Side-chain substitutions in a minibinder against a chromosome segregation ATPase

The target, a cyanobacterial chromosome segregation ATPase or possibly one domain of it, has the sequence: MARARQLAQEGSYQEAIATATQIGSNRALYDEAQSDISSWQGRVQGRQKLQQAYRAAETGTPAALAAAIALASEVPADSATRSDADLIINQWSWQILSLATAQASSNLPSAVEMARQVPPRTEAYNAAQLKIQEWQQQQPVLPDDLQ

The starting design, an 84-residue minibinder with two helices, has the sequence: NEEEEDVELTEEEEKALYKMQGAVTRAQLKLLKTAFKADEILEQSPGNEAAKEVLKKAEKELPKLRRLRRKIRRILRRNRRRRQ

Computed backbone of the complex, before any changes:
């Protein structure tokens, strides 16, 4: 156990998992090792999910950022990486709104569509809804029966 | 171990803490992005020593940034309650 904890401190969670798994001679040590293994596995899974989210965000479009938010939201609430995930989610929510705002000067319908990509329960959601209302008041609503 | 950071803040002190919170948040986001890029490199090249060093630094620094951000947030939340 001491070597496994040392490896985790040095950022080698997968190596720490392998070392602790080799423990098996005492039931008390076994129970402690299984608890440590479960905790380290949870950190690896949360980090992997965040990596997937960053990959999805690479194109930087509102749709890609919304998909990235959905992936980061899958990090378990009790994971040590959950606070990192929440930070990233809220940063991406503001980035979507920033992209929508930049579009509003040249294409209000597109800006509205972009702002609708901001997911609920993110920091930028209420601001995005206010901007949608503002932008829809700036463009006339024509009946579709003109087609 | 919070020190004397729970007294009522001036407007200038509160603004400075919000600015510091933003700077710490940006630093944490940059470090996470760098660490995830190093993870990708190690998936393809497990022996890459530069990528291992990036992850080792991130493991050391991320807890410091999380603690600092949490402390700033606690001070700002406590100050809002006192103004109620």
């Amino acid at each position: 156990m001491a070597r496994a904890r040392q490896l985790a401190q040095e950022g080698s969670y997968q190596e720490a998992i392998a070392t602790a798994t080799q423990i098996g001679s005492n039931r008390a040590l076994y129970d402690e090792a299984q608890s440590d293994i479960s905790s380290w596995q949870g950190r690896v899974q949360g980090r992997q999910k965040l990596q997937q989210a960053y990959r999805a965000a690479e194109t930087g479009t509102p749709a890609a950022l919304a998909a990235a938010i959905a992936l980061a939201s899958e990090v378990p609430a009790d994971s040590a990486t959950r606070s990192d995930a929440d930070l990233i989610i809220n940063q991406w929510s503001w980035q979507i709104l920033s992209l929508a705002t930049a579009q509003a000067s040249s294409n209000l319908p597109s800006a509205v569509e972009m702002a609708r990509q901001v997911p609920p329960r993110t920091e930028a959601y209420n601001a995005a809804q206010l901007k949608i209302q503002e932008w829809q008041q700036q463009q006339p609503v024509l009946p579709d029966d003109l087609q | 171990n919070e020190e004397e950071e729970d007294v009522e803040l001036t407007e200038e002190e509160e603004k400075a803490l919000y600015k510091m919170q933003g700077a710490v948040t940006r630093a944490q986001l940059k470090l996470l992005k760098t660490a995830f890029k190093a993870d990708e490199i190690l998936e393809q090249s497990p022996g890459n020593e530069a990528a291992k060093e990036v992850l080792k630094k991130a493991e050391k620094e991320l807890p410091k940034l999380r603690r600092l951000r949490r402390k700033i947030r606690r001070i700002l939340r406590r100050n809002r309650r006192r103004r109620q």

The target site is mostly helical. It takes in a polar stretch around Glu10 and Glu15, a run from Arg47 to Tyr54, another from Asp84 to Trp94, and a loop bearing Glu123. All structures and binding effects described here are computed, and none is measured. The starting design, which has no reliable modelled position on the target, is the initial running best. Each variant is made from the running best and compared with it, and substitutions are always in the binder.

The first variant has valine in place of Leu29 and isoleucine in place of Lys33, both in the first helix and without assignable contacts. Predicted affinity is lower, and the binder remains unplaced. Both new residues are beta-branched and less suited to a helix, which may contribute.

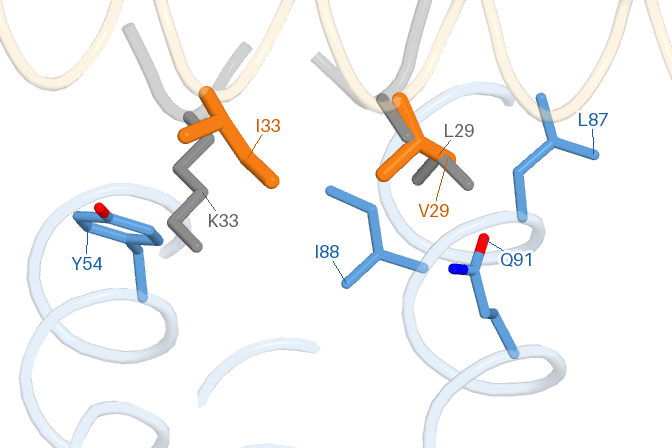
Valine for Leu29 and isoleucine for Lys33 near target Tyr54, Leu87, Ile88 and Gln91, with old side chains gray, new ones orange and target residues blue. Here and below, any dashes link polar atoms that lie close in one sampled model; the text goes by what most predictions agree on, which may be fewer bonds.

Next come phenylalanine in place of Thr25 in the first helix and glutamate in place of Arg69 in the second, neither with a defined partner. Computed binding goes down. No dependable pose emerges, so contacts offer no explanation.

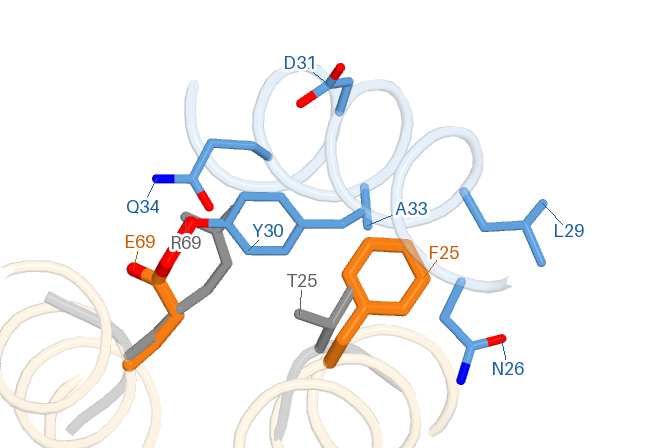
Phenylalanine for Thr25 and glutamate for Arg69, superposed, near target Leu29, Tyr30 and Asp31.

Another variant puts alanine in place of Leu32, glutamine in place of Leu55 and glycine in place of Arg69, again with no known contacts to lose. The set is predicted to be harmful, and the pose stays uncertain. Giving up two leucines may remove useful nonpolar surface.

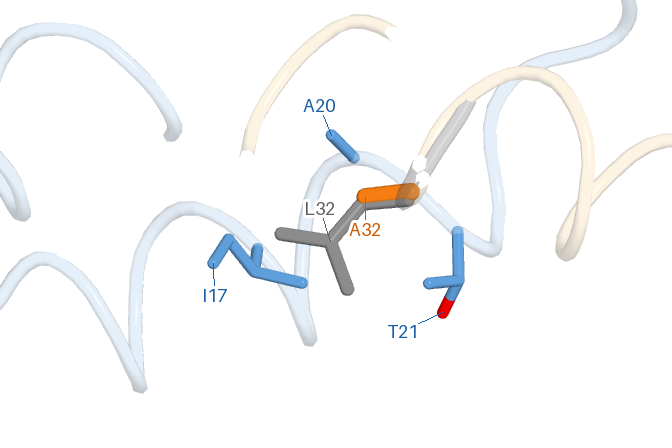
Alanine for Leu32, superposed, near target Ile17, Ala20 and Thr21.

Glutamate in place of Gln28 is paired with asparagine in place of Lys56, one unassigned residue in each helix. Predicted affinity falls. The binder gains negative charge but still finds no settled position, leaving the cause open.

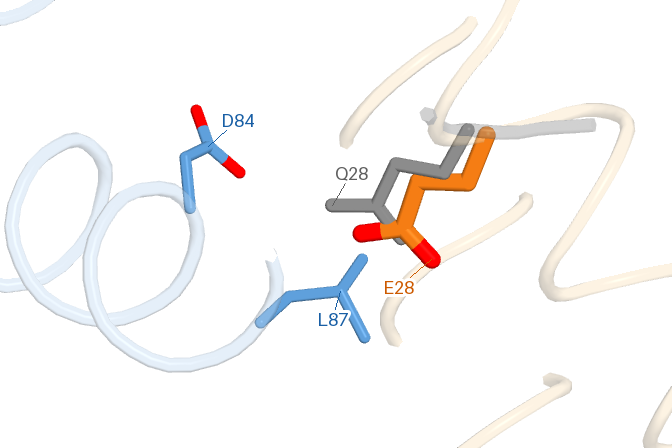
Glutamate for Gln28 near target Asp84 and Leu87.

Tryptophan in place of Phe36 comes with alanine in place of Lys56, and neither old residue has an established contact. Computed binding goes up, making this the running best. A pose now appears, with Trp36 against target Tyr54 and Ala56 making no lasting contact. The broad indole ring plausibly supplies an anchor, though the two substitutions are not tested separately.

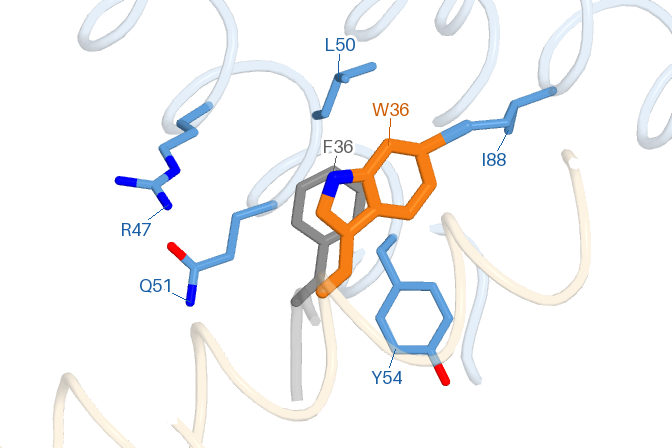
Tryptophan for Phe36 among target Arg47, Leu50, Gln51, Tyr54 and Ile88.

The next variant has valine in place of Ala35 and glycine in place of Arg73, neither of which holds a steady contact. Predicted affinity is much higher, and both substitutions are carried forward. The new residues form no stable contacts either, but elsewhere binder Ala56 gains a backbone-to-backbone hydrogen bond with target Glu10, and binder Glu59 settles against target Gly11. The benefit seems indirect, perhaps a change in how the helices sit.

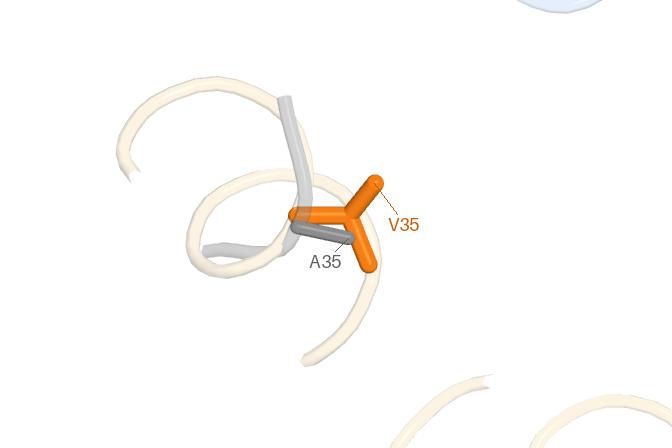
Valine for Ala35, superposed, with no target residue near enough to draw.

Isoleucine then goes in place of Leu29, which rests on target Leu87, Ile88 and Gln91, and glutamine in place of Glu40, which hydrogen-bonds to target Gln51 and forms a salt bridge with target Arg55. The pair is predicted to be harmful. Ile29 keeps only Gln91, while Gln40 merely grazes target Glu58. Lost hydrophobic packing and a lost ion pair could each account for the decline.

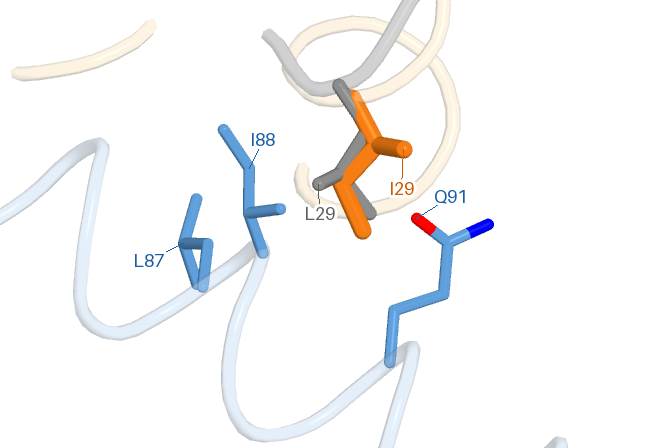
Isoleucine for Leu29 beside target Leu87, Ile88 and Gln91.

The following variant has phenylalanine in place of Leu32, arginine in place of Lys52 and histidine in place of Arg69. On the target, Leu32 lies against Asp84, Lys52 brushes Glu10 and Glu15, and Arg69 rests on Leu87. Computed binding goes up sharply, giving a new running best.

Phe32 now spans target Leu50, Tyr54 and Asp84, Arg52 forms a salt bridge with target Glu15, and His69 keeps target Leu87 while adding a hydrogen bond to target Gln91. The pose shifts as well. Binder Gln21 and Thr25 reach that same Gln91, binder Leu29 trades Leu87 for Tyr54, and binder Gln28 loses Asp84 and Leu87. An aromatic ring suits the nonpolar patch, and arginine's guanidinium suits a carboxylate, but no substitution can be credited alone.

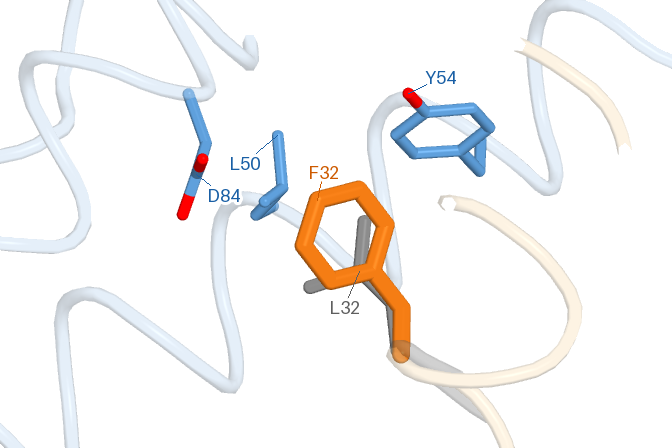
Phenylalanine for Leu32, superposed, with target Leu50, Tyr54 and Asp84.

Asparagine in place of Asp39, aspartate in place of Glu59 and methionine in place of Arg66 are tried together. Asp39 forms a salt bridge with target Arg47, Glu59 lies on target Glu10 and Gly11, and Arg66 packs against target Leu87 and Asp84, pairing with the latter's charge. Predicted affinity is far lower. In a different pose, Asn39 and Met66 just reach target Thr101 and Gln95 respectively, and Asp59 has no steady partner. Removing two salt bridges probably helps dislodge the binder.

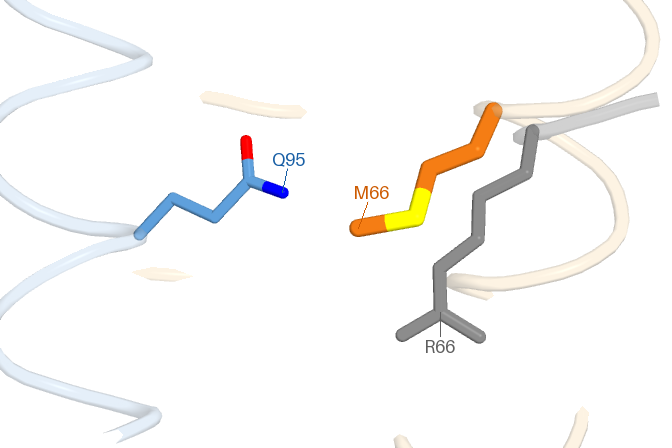
Methionine for Arg66, superposed, near target Gln95.

Another variant places lysine in place of Glu43, leucine in place of Glu59 and tryptophan in place of Leu62. Glu43 meets target Gln14 through packing and a backbone hydrogen bond, Glu59 covers target Glu10 and Gly11, and Leu62 lightly touches target Asp84. Computed binding drops steeply, and no reliable pose remains. Two lost acids or crowding by the indole might be responsible.

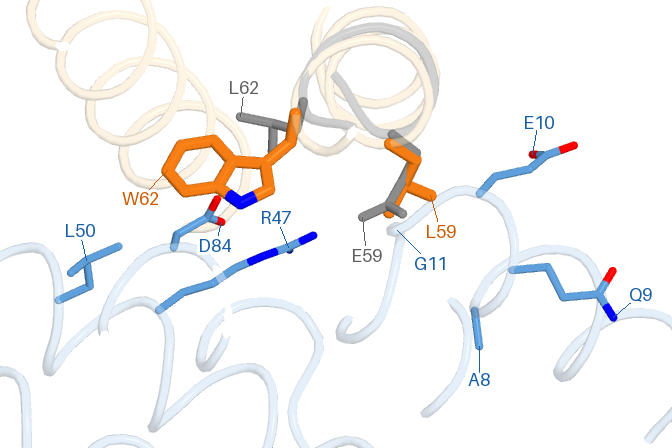
Leucine for Glu59 and tryptophan for Leu62, superposed, near target Glu10, Gly11, Arg47, Leu50 and Asp84.

Lysine in place of Gln21, which leans on target Gln91, accompanies lysine in place of Arg52, the partner of target Glu15. The combination is predicted to be very harmful, and the binder's placement becomes uncertain. Lysine keeps the charge at position 52 but may not reproduce arginine's hydrogen-bonding geometry, and the change at 21 could matter as much.

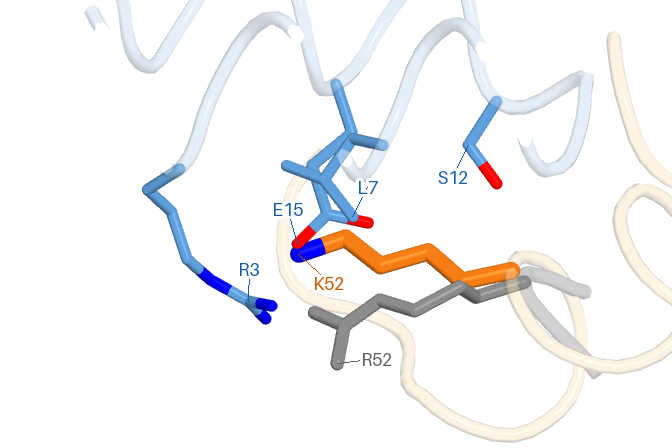
Lysine for Arg52, superposed, near target Leu7, Ser12 and Glu15.

Next, methionine goes in place of Ala38, which has no regular target contact, and glutamine in place of Arg80, which lies on target Trp94. Predicted affinity is much lower, with no trustworthy pose. Arginine can form a cation–π interaction with an indole, which glutamine cannot, although the added bulk at 38 may also interfere.

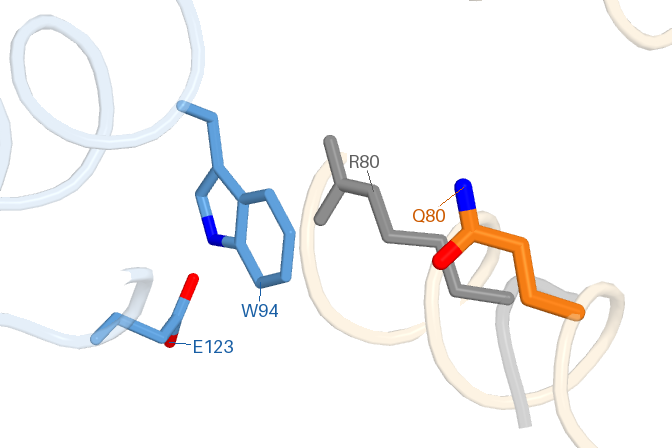
Glutamine for Arg80, superposed, near target Trp94 and Glu123.

Asparagine in place of Asp39 returns, now with alanine in place of Leu62. The aspartate pairs with target Arg47, and the leucine only skims target Asp84. Computed binding goes down a long way, and the pose is lost. Asparagine keeps the shape without the charge, suggesting that the salt bridge matters, but Leu62 may also support the binder's own fold.

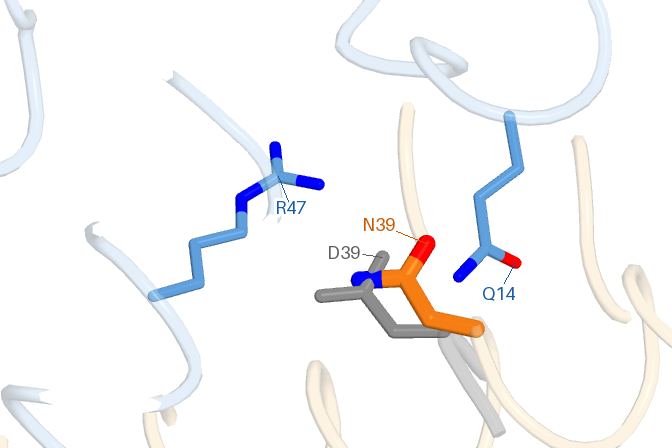
Asparagine for Asp39, superposed, near target Gln14 and Arg47.

Leucine in place of Gln21 and arginine in place of Glu59 alter the residues lying against target Gln91 and against target Glu10 and Gly11, respectively. A large fall in affinity is predicted, and the binder has no clear position. Since aspartate and leucine at 59 also appear in poorly faring variants, glutamate's length and charge may both count.

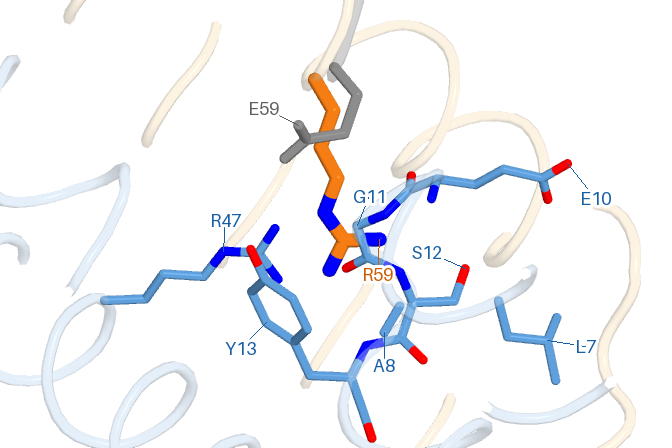
Arginine for Glu59, superposed, near target Glu10, Gly11 and Arg47.

A further variant has glycine in place of Ala56, methionine in place of Arg77 and leucine in place of Arg80. On the target, these residues make the backbone bond to Glu10, a salt bridge with Glu123 and the contact with Trp94, in that order. The set is predicted to be strongly harmful, leaving no dependable pose. Glycine may loosen the helix, and neither nonpolar residue can replace arginine's charge.

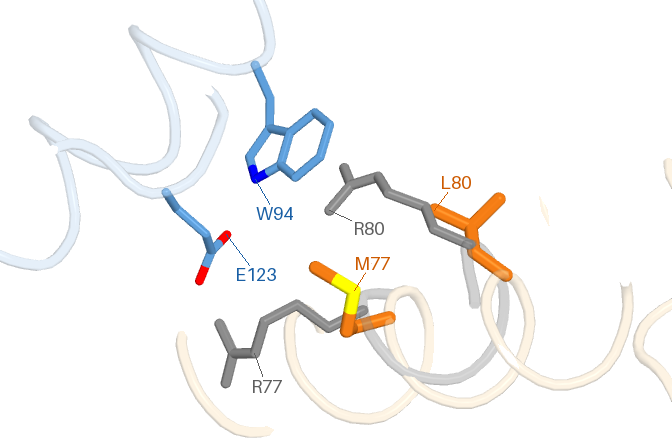
Methionine for Arg77 and leucine for Arg80, superposed, near target Trp94 and Glu123.

Lysine in place of Gln21, the neighbor of target Gln91, is tried with valine in place of Ile41, which has no stable target contact. Predicted affinity is far lower, and the pose is again undefined. All three variants that replace Gln21 fare badly, hinting that a neutral amide fits here, though each carries a second substitution.

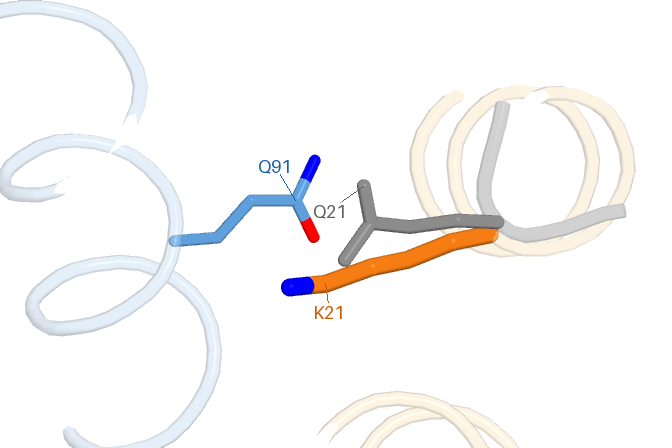
Lysine for Gln21, superposed, beside target Gln91.

Leucine in place of Asp39, glutamine in place of Ala56 and lysine in place of Arg77 affect the links to target Arg47, Glu10 and Glu123, respectively. Computed binding goes down greatly. The binder takes another pose, with Leu39 on target Ser98, Thr101 and Ala102, Gln56 without a steady contact, and Lys77 close to the like charge of target Arg55. The new packing apparently does not repay the lost polar interactions.

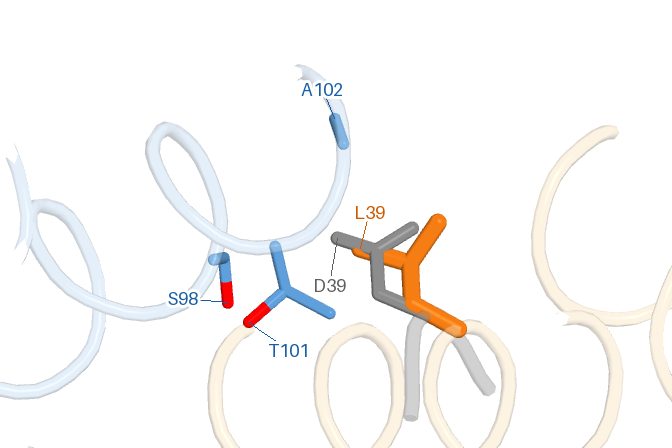
Leucine for Asp39, superposed, with target Ser98, Thr101 and Ala102.

The best design overall carries Phe32, Val35, Trp36, Arg52, Ala56, His69 and Gly73. It has a confidently modelled interface and much higher predicted affinity than the start, and its sequence is: NEEEEDVELTEEEEKALYKMQGAVTRAQLKLFKTVWKADEILEQSPGNEAAREVLAKAEKELPKLRRLHRKIGRILRRNRRRRQ

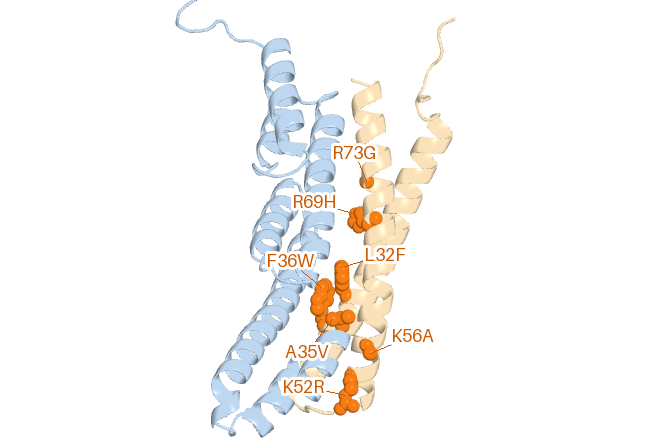
The final complex, with the target pale blue, the binder pale orange and side chains that differ from the start as orange spheres.

The predictions favor an aromatic center, with binder Phe32 and Trp36 on target Leu50 and Tyr54, flanked by binder Leu29 on Tyr54 and Val35 on target Arg47. Around it they favor matched charges: binder Asp39 for target Arg47, and arginines at binder positions 52, 66 and 77 for target Glu15, Asp84 and Glu123, with another at 80 over target Trp94. Target Gln91 is best met by polar residues, namely binder Gln21, Thr25 and His69, and the target's Glu10–Gly11 turn by a small alanine at 56 and a glutamate at 59.

The predictions disfavor neutralizing the salt bridges, exchanging the paired arginines for lysine, putting a beta-branched residue at 29, and replacing Gln21, Glu59 or Arg80. Because every variant combines substitutions, these preferences are firmer as a pattern than at any single position.